# Designing a minibinder against the TFIIS central domain of Death-inducer obliterator 1

The target is the TFIIS central domain of mouse Death-inducer obliterator 1.

Target sequence: IRQNIRRSLKEILWKRVNDSDDLIMTENEVGKIALHIEKEMFNLFQVTDNRYKSKYRSIMFNLKDPKNQGLFHRVLREEISLAKLVRMKPEELVSKELSMWTEKPTKSVIESRTKLLNESK

Starting binder sequence: SMRVILVEFNKDTSLVIVRKGKGAMLIFNEGGFIEQHPMRVENVLDQALIDLETSGLDGEAEKKLRKAVRELFSKEELEAMEKVVNQ

Predicted complex (target, then binder):
Amino acid sequence: IRQNIRRSLKEILWKRVNDSDDLIMTENEVGKIALHIEKEMFNLFQVTDNRYKSKYRSIMFNLKDPKNQGLFHRVLREEISLAKLVRMKPEELVSKELSMWTEKPTKSVIESRTKLLNESK
Amino acid sequence: SMRVILVEFNKDTSLVIVRKGKGAMLIFNEGGFIEQHPMRVENVLDQALIDLETSGLDGEAEKKLRKAVRELFSKEELEAMEKVVNQ
Repeated sequence: IRQNIRRSLKEILWKRVNDSDDLIMTENEVGKIALHIEKEMFNLFQVTDNRYKSKYRSIMFNLKDPKNQGLFHRVLREEISLAKLVRMKPEELVSKELSMWTEKPTKSVIESRTKLLNESK
Repeated sequence: SMRVILVEFNKDTSLVIVRKGKGAMLIFNEGGFIEQHPMRVENVLDQALIDLETSGLDGEAEKKLRKAVRELFSKEELEAMEKVVNQ
């Protein structure tokens, strides 16, 4: 799983570089960043358990999100440490626009989630 | 008028997709570990595919996922989801 995650991170970051007019980087430089992100995720948990997978899913989501321009720029320009990146809470990773949409979980969302897990038979 | 669907991939792994206005919630259960991830509708399919991949699920799971998504979301929403998947 670790090698697949390293490859996937490199692929999405490399695509963001190639789609960007203002990032000039080699594929090798992007690969080193992807490798470092994965190593920092593994350093947090020391195993590839559900917590490790959950962190990967969160980071991958926010690095891929076209409306989250700030995070991938900060990561690729090394303006944020990768040790910090992997420790960020979900609310710290999201774009400003996405934050407005998810900022207000309602009582009904919580109740629906609980009811749904019970009713899904 | 919330809309919801459950997708069971195997005895240990399932996904609940909840739609709410222009947003959605993915509730991914893997072996009793439950992860909740709110997102915009257009991100739903791409993120759910990542959930499947990281859990080692195969193309049959993807077919189930895509069927469920087609049942829950509009054609316009589905087109937006595919655009994100294919970017």

All structures and binding outcomes here are computed predictions, not measurements.

## Trial 1: Lysine in place of Gln36

The binder's Gln36, on strand 4, makes no lasting contact with the target. Would ordering a lysine version give us a better binder?

Result: No, an equivalent one is predicted. Lysine finds no stable partner either, which probably explains the tie. The starting design remains the running best.

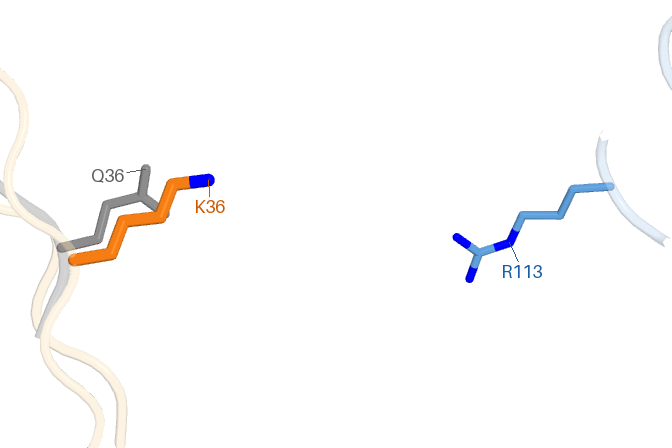
Binder position 36, with the old glutamine in gray, the new lysine in orange and target Arg113 in blue. Only one of the repeated predictions is pictured each time, with dashes for its possible hydrogen bonds; the text follows the consensus of the predictions, so the two can differ.

## Trial 2: Serine in place of Arg40

On binder strand 4, Arg40 forms a salt bridge with target Asp65 and lies against the similarly charged Lys67. Does serine here compromise binding?

Result: Yes, predicted binding is far worse. The binder can no longer be placed reliably, so its new contacts are unknown. Arginine's reach and salt bridge apparently outweigh any repulsion from Lys67.

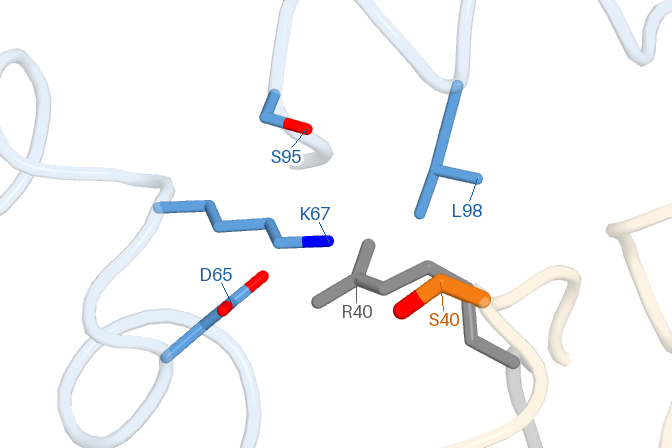
Serine in place of binder Arg40, with target Asp65, Lys67, Ser95 and Leu98.

## Trial 3: Isoleucine in place of Asp51

Asp51, on binder helix 1, forms a salt bridge with target Arg57. What does substituting isoleucine do to affinity?

Result: Predicted affinity increases, making this the running best. Isoleucine meets target Phe61, whose aromatic ring plausibly prefers a nonpolar neighbor.

The binder also shifts, bringing its Val4 against target Arg113 and its Val18 against target Trp101. Its Phe28 and Glu30 lose target Arg57, and its Met39 leaves target Phe61. The gain may therefore reflect repositioning as well as local packing.

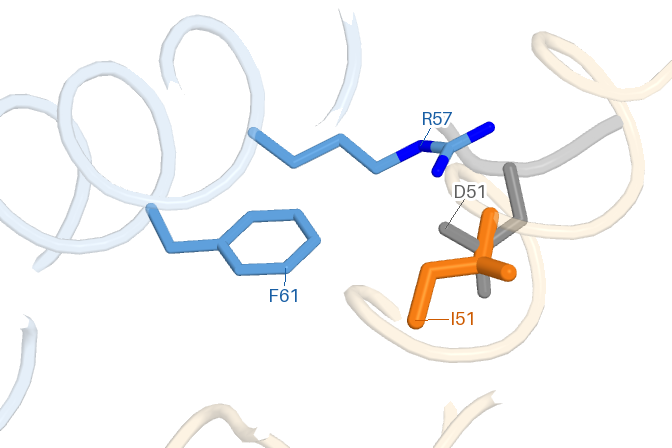
Isoleucine in place of binder Asp51, with target Arg57 and Phe61.

## Trial 4: Asparagine in place of Gln47

One turn back along binder helix 1, Gln47 rests against target Phe61. Would the shorter asparagine give us a better binder?

Result: Yes, a better one is predicted, and the running best now carries Asn47 and Ile51. Asparagine keeps the Phe61 contact and adds a hydrogen bond to target Lys64. Binder Met39 returns to Phe61, and binder Ile50 meets Lys64. The shorter amide seems to let this patch fit more closely.

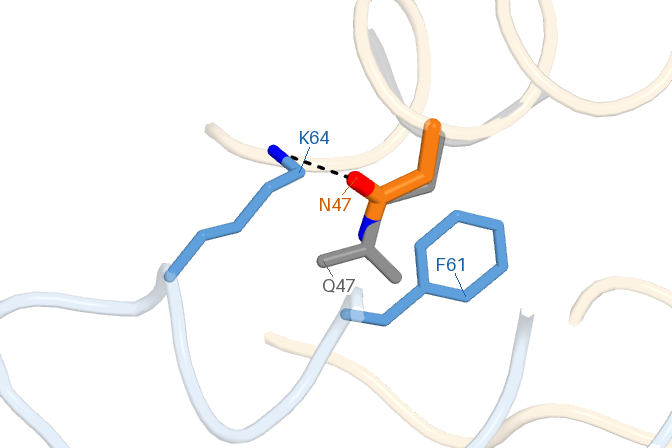
Asparagine in place of binder Gln47, with target Phe61 and Lys64.

## Trial 5: Tryptophan in place of Ile5

Ile5, on binder strand 1, only grazes target Leu117. Does bulky tryptophan compromise binding?

Result: No, it is predicted to match the running best, which keeps Ile5. The binder shifts and its Lys22 reaches target Trp101, but the new ring finds no consistent partner. Its extra surface appears to go unused.

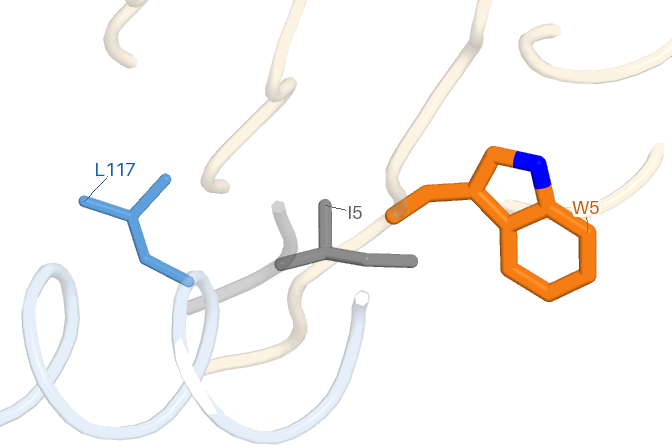
Tryptophan in place of binder Ile5, with target Leu117.

## Trial 6: Glutamate in place of Phe33

Phe33, on binder strand 4, lies across target Asn50, Arg51 and Ser54. How does glutamate affect affinity?

Result: No discernible effect is predicted. Glutamate only brushes Asn50 and Arg51, forming no salt bridge. Either the ring contributes little, or new contacts compensate, such as a salt bridge from binder Lys20 to target Glu103.

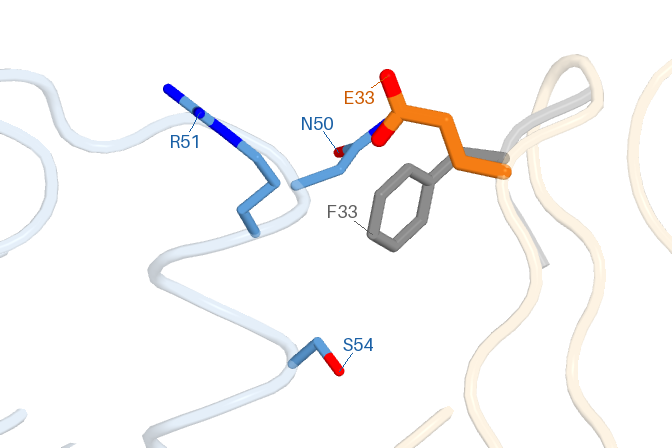
Glutamate in place of binder Phe33, with target Asn50, Arg51 and Ser54.

## Trial 7: Histidine in place of Glu35

Glu35, on binder strand 4, sits against target Ser54 and forms a salt bridge with target Arg57. Would ordering histidine here get us a better binder?

Result: No, a worse one is predicted. Histidine hydrogen-bonds to Ser54 but gives up Arg57. The likely cost is the missing negative charge, which a mostly neutral ring cannot supply.

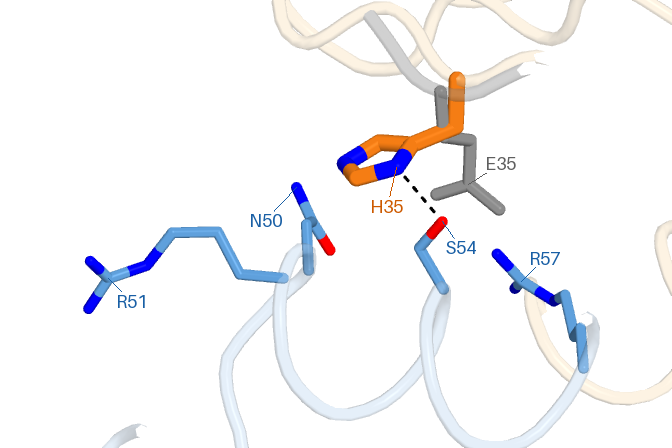
Histidine in place of binder Glu35, with target Ser54 and Arg57.

## Trial 8: Lysine in place of Gln36, alongside Asn47 and Ile51

In the running best, Gln36 on strand 4 now touches target Lys104. Does lysine compromise binding in this setting?

Result: No, predicted binding holds level. The substitution brings positive charges together, and binder Arg40 loses its bridge to target Asp65. Flexible lysines may tolerate such proximity, though the contacts do not fully explain the tie.

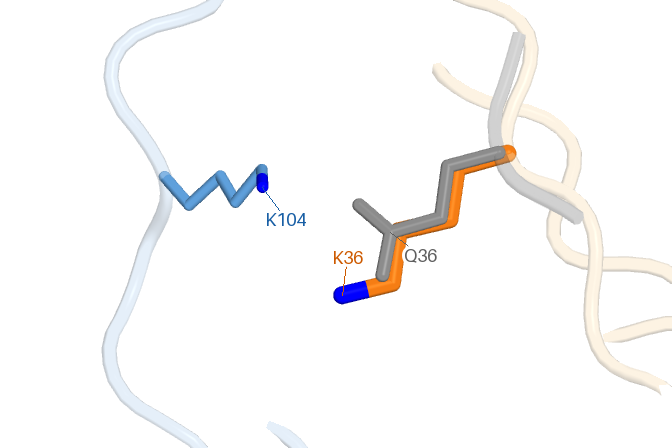
Lysine in place of binder Gln36, with target Lys104.

## Trial 9: Lysine in place of Asn43

Asn43, on binder helix 1, hydrogen-bonds to target Asp65. What happens to affinity with lysine here?

Result: Predicted affinity decreases slightly. Lysine only skims target Lys64 and Asp65, while binder Asn47 and Ile50 lose their hold on Lys64. A long, positive side chain may unsettle that neighboring lysine without pairing with the aspartate.

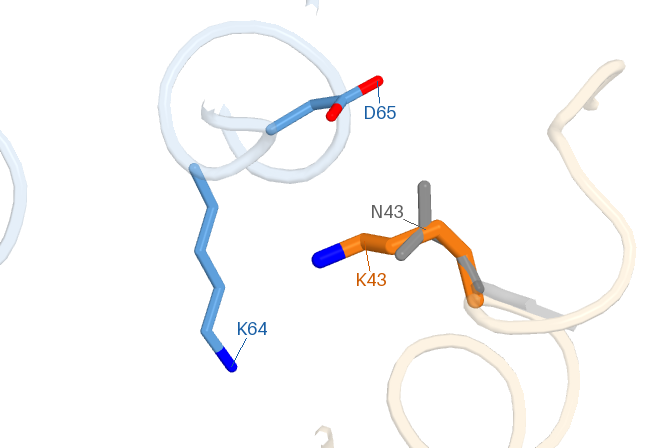
Lysine in place of binder Asn43, with target Lys64 and Asp65.

## Trial 10: Methionine in place of Glu30

Glu30, on binder strand 3, makes only glancing contact with target Asn50 and Lys53. Does trading its charge for methionine compromise binding?

Result: No, computed binding matches the running best. Methionine just reaches Asn50, suggesting that this position is now too peripheral for its charge to matter much.

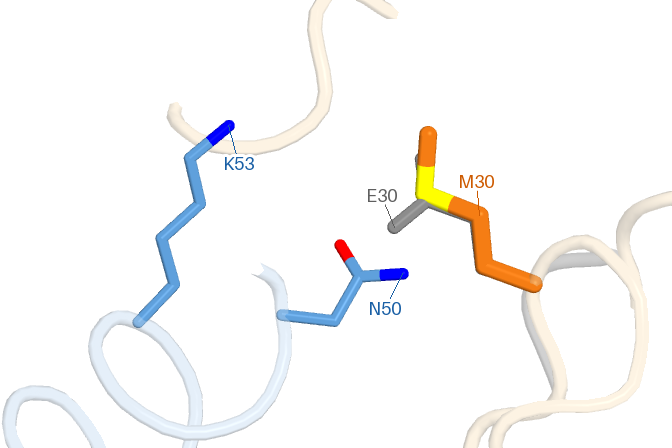
Methionine in place of binder Glu30, with target Asn50 and Lys53.

## Trial 11: Threonine in place of Val16

Val16, on binder strand 2, rests on target Ile110. Does threonine, similar in shape but polar, weaken binding?

Result: No, predicted binding is about the same. Contact with Ile110 fades, as might happen when a hydroxyl replaces a methyl. A new backbone hydrogen bond between binder Val4 and target Lys115 may offset that.

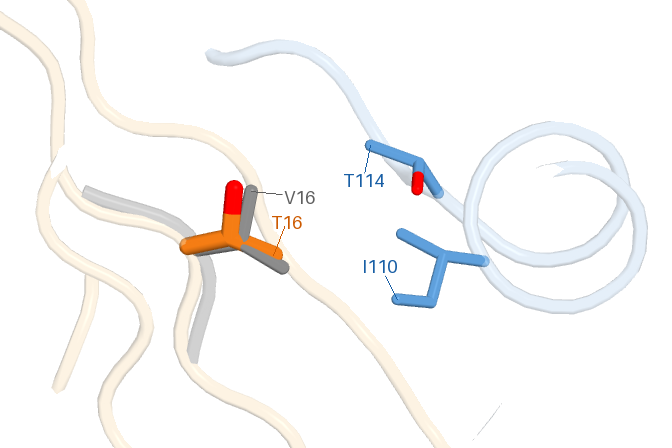
Threonine in place of binder Val16, with target Ile110 and Thr114.

## Trial 12: Glutamate in place of Lys75

Lys75, on binder helix 3, has no regular partner on the target. How does reversing its charge with glutamate affect affinity?

Result: Modelled affinity shows no discernible change. Glutamate also stays clear of the target, presumably too far away for the reversal to matter.

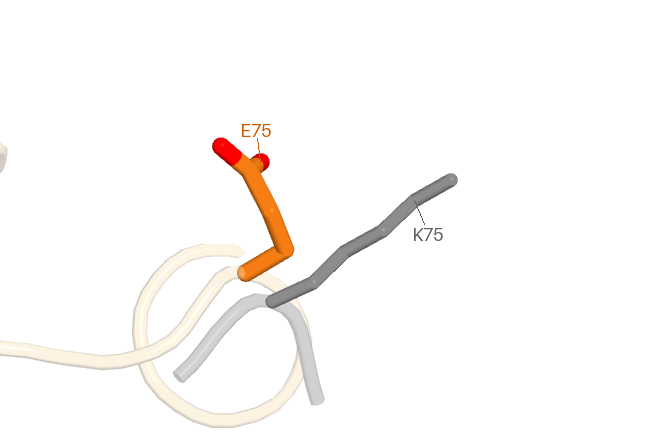
Glutamate in place of binder Lys75, with no target residue near enough to show.

## Trial 13: Aspartate in place of Phe33

Back on binder strand 4, Phe33 covers target Asn50, Arg51 and Ser54. Would small, acidic aspartate give us a better binder?

Result: No, the prediction is an equivalent binder. Aspartate touches only Asn50, but hydrogen-bonds to it. Taken with the glutamate trial, this suggests that the polar patch has little preference between a ring and an acid.

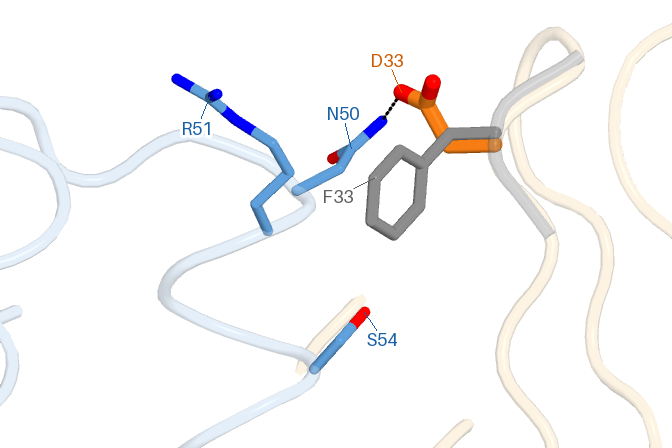
Aspartate in place of binder Phe33, with target Asn50, Arg51 and Ser54.

## Trial 14: Leucine in place of Ile51

Ile51, on binder helix 1, now nestles against target Arg57 and Phe61. Does its isomer leucine compromise binding?

Result: No, the two are predicted to bind about equally. Leucine reaches the same residues, so nonpolar character probably matters more than where the side chain branches.

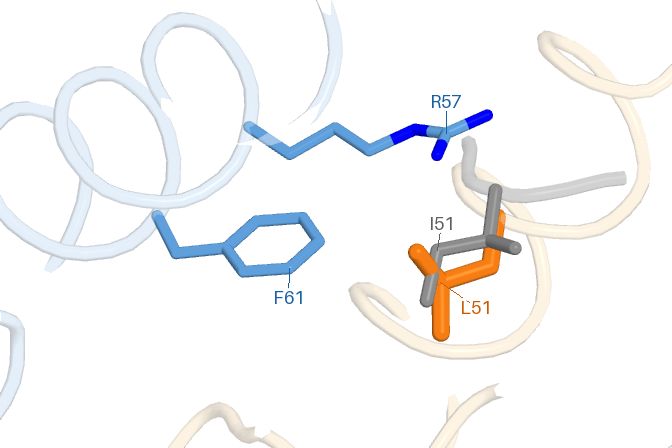
Leucine in place of binder Ile51, with target Arg57 and Phe61.

## Trial 15: Leucine in place of Met2

Met2, in the binder's opening loop, hydrogen-bonds through its backbone to target Arg113. What is leucine's effect on affinity?

Result: None is discernible in the prediction. Leucine loses that bond and only lightly meets target Trp101, Val109 and Arg113. Binder Val4 gains a backbone hydrogen bond with target Lys115, so this end may have several comparable arrangements.

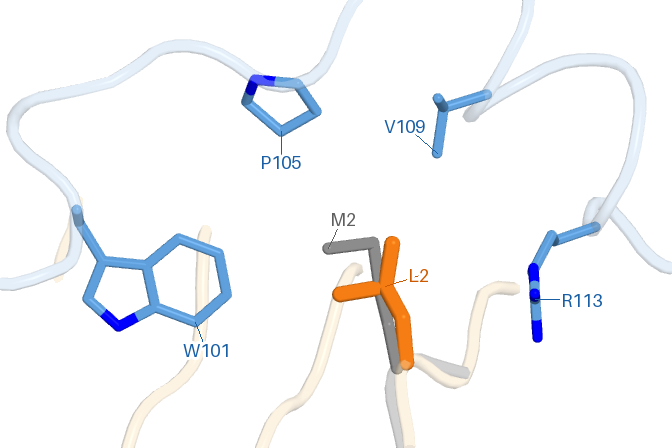
Leucine in place of binder Met2, with target Trp101, Pro105, Val109 and Arg113.

## Trial 16: Methionine in place of Ile51

Consider again Ile51 on binder helix 1, against target Arg57 and Phe61. Would ordering the more flexible methionine get us a better binder?

Result: No, a comparable one is predicted, and isoleucine stays. Methionine keeps Phe61 but loses Arg57. All three nonpolar residues tried here reach Phe61, pointing to that ring as the more important partner.

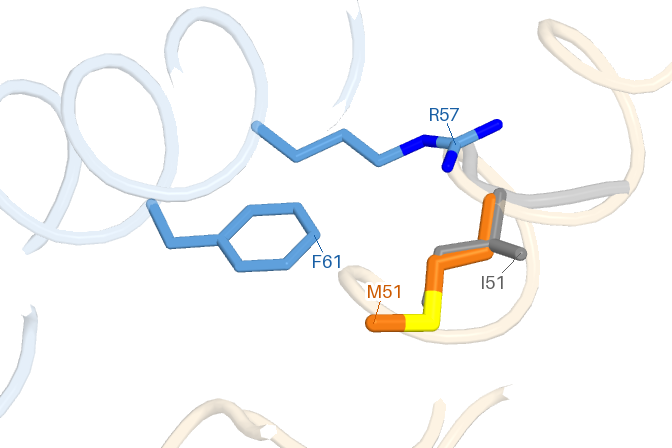
Methionine in place of binder Ile51, with target Arg57 and Phe61.

## Trial 17: Tyrosine in place of Thr54

Thr54, on binder helix 1, hydrogen-bonds to target Arg57. Does tyrosine compromise binding?

Result: Yes, predicted binding suffers. The ring reaches target Ile1, Lys53 and Tyr56, but the hydrogen bond disappears. Binder Glu35 and Ile51 also lose packing against Arg57, and binder Met39 leaves target Phe61. The added bulk seems to disrupt more than it contributes.

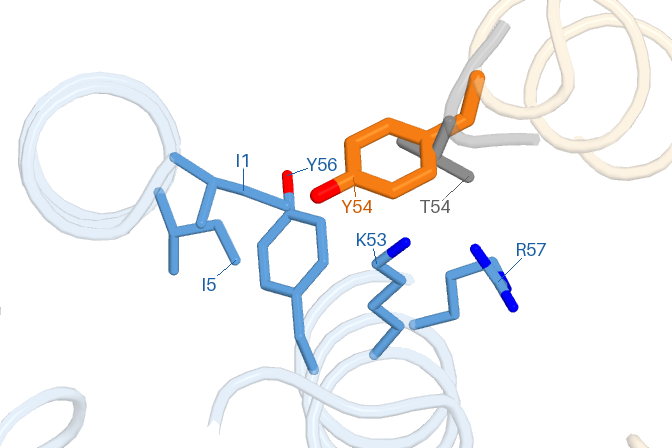
Tyrosine in place of binder Thr54, with target Ile1, Lys53, Tyr56 and Arg57.

## Trial 18: Glutamate in place of Leu6

Leu6, on binder strand 1, leans on target Thr114. How does affinity respond to glutamate?

Result: Computed affinity is essentially unchanged. Glutamate retains Thr114 and adds a hydrogen bond to target Asn118, which may only repay the cost of drawing a charged group partly out of water.

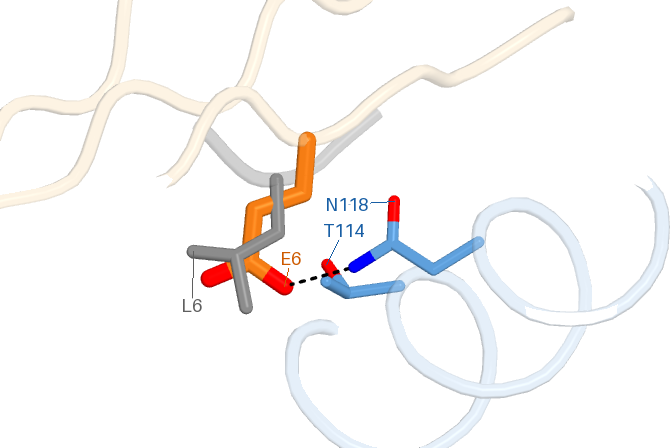
Glutamate in place of binder Leu6, with target Thr114 and Asn118.

## Trial 19: Methionine in place of Val4

Val4, on binder strand 1, touches target Arg113. Would the longer methionine give us a better binder?

Result: Yes, a slightly better one is predicted, and it becomes the running best. Methionine keeps Arg113 and extends to target Val109 and Ile110, probably covering nonpolar surface beyond valine's reach.

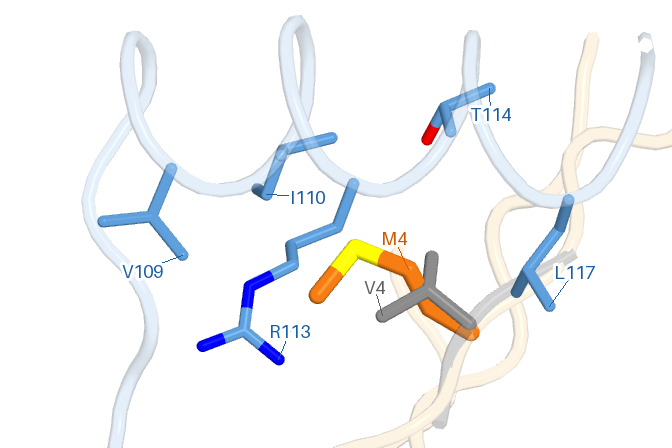
Methionine in place of binder Val4, with target Val109, Ile110 and Arg113.

## What this target wants from a binder

The best design overall carries methionine in place of Val4, asparagine in place of Gln47 and isoleucine in place of Asp51. It is predicted to bind far better than the start, with a confidently modelled interface.

Final binder sequence: SMRMILVEFNKDTSLVIVRKGKGAMLIFNEGGFIEQHPMRVENVLDNALIILETSGLDGEAEKKLRKAVRELFSKEELEAMEKVVNQ

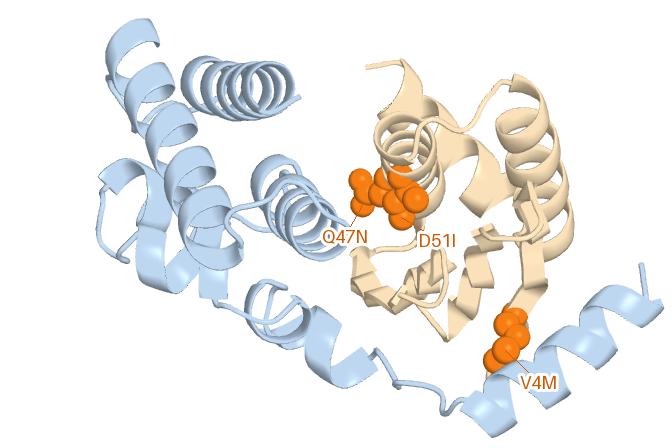
The final complex, with the target pale blue, the binder pale orange and the substituted side chains as orange spheres.

The predictions favor a close fit of binder helix 1 along target Arg57, Phe61 and Lys64. At binder position 51, isoleucine, leucine and methionine serve about equally against Phe61. Compact polar residues suit the positions around it: binder Asn43, Asn47 and Thr54 hydrogen-bond to target Asp65, Lys64 and Arg57, respectively.

On binder strand 4, the predictions favor complementary charges. Glu35 pairs with target Arg57, and Arg40 pairs with target Asp65 and Glu97 in the final model. On strand 1, methionine at position 4 adds a slight benefit against target Val109 and Ile110.

The binder substitutions to avoid, by these predictions, are serine at 40 above all, then histidine at 35 and tyrosine at 54, and more mildly lysine at 43. Those tried at positions 2, 5, 6, 16, 30, 33, 36 and 75 make little predicted difference, even when they bring new contacts.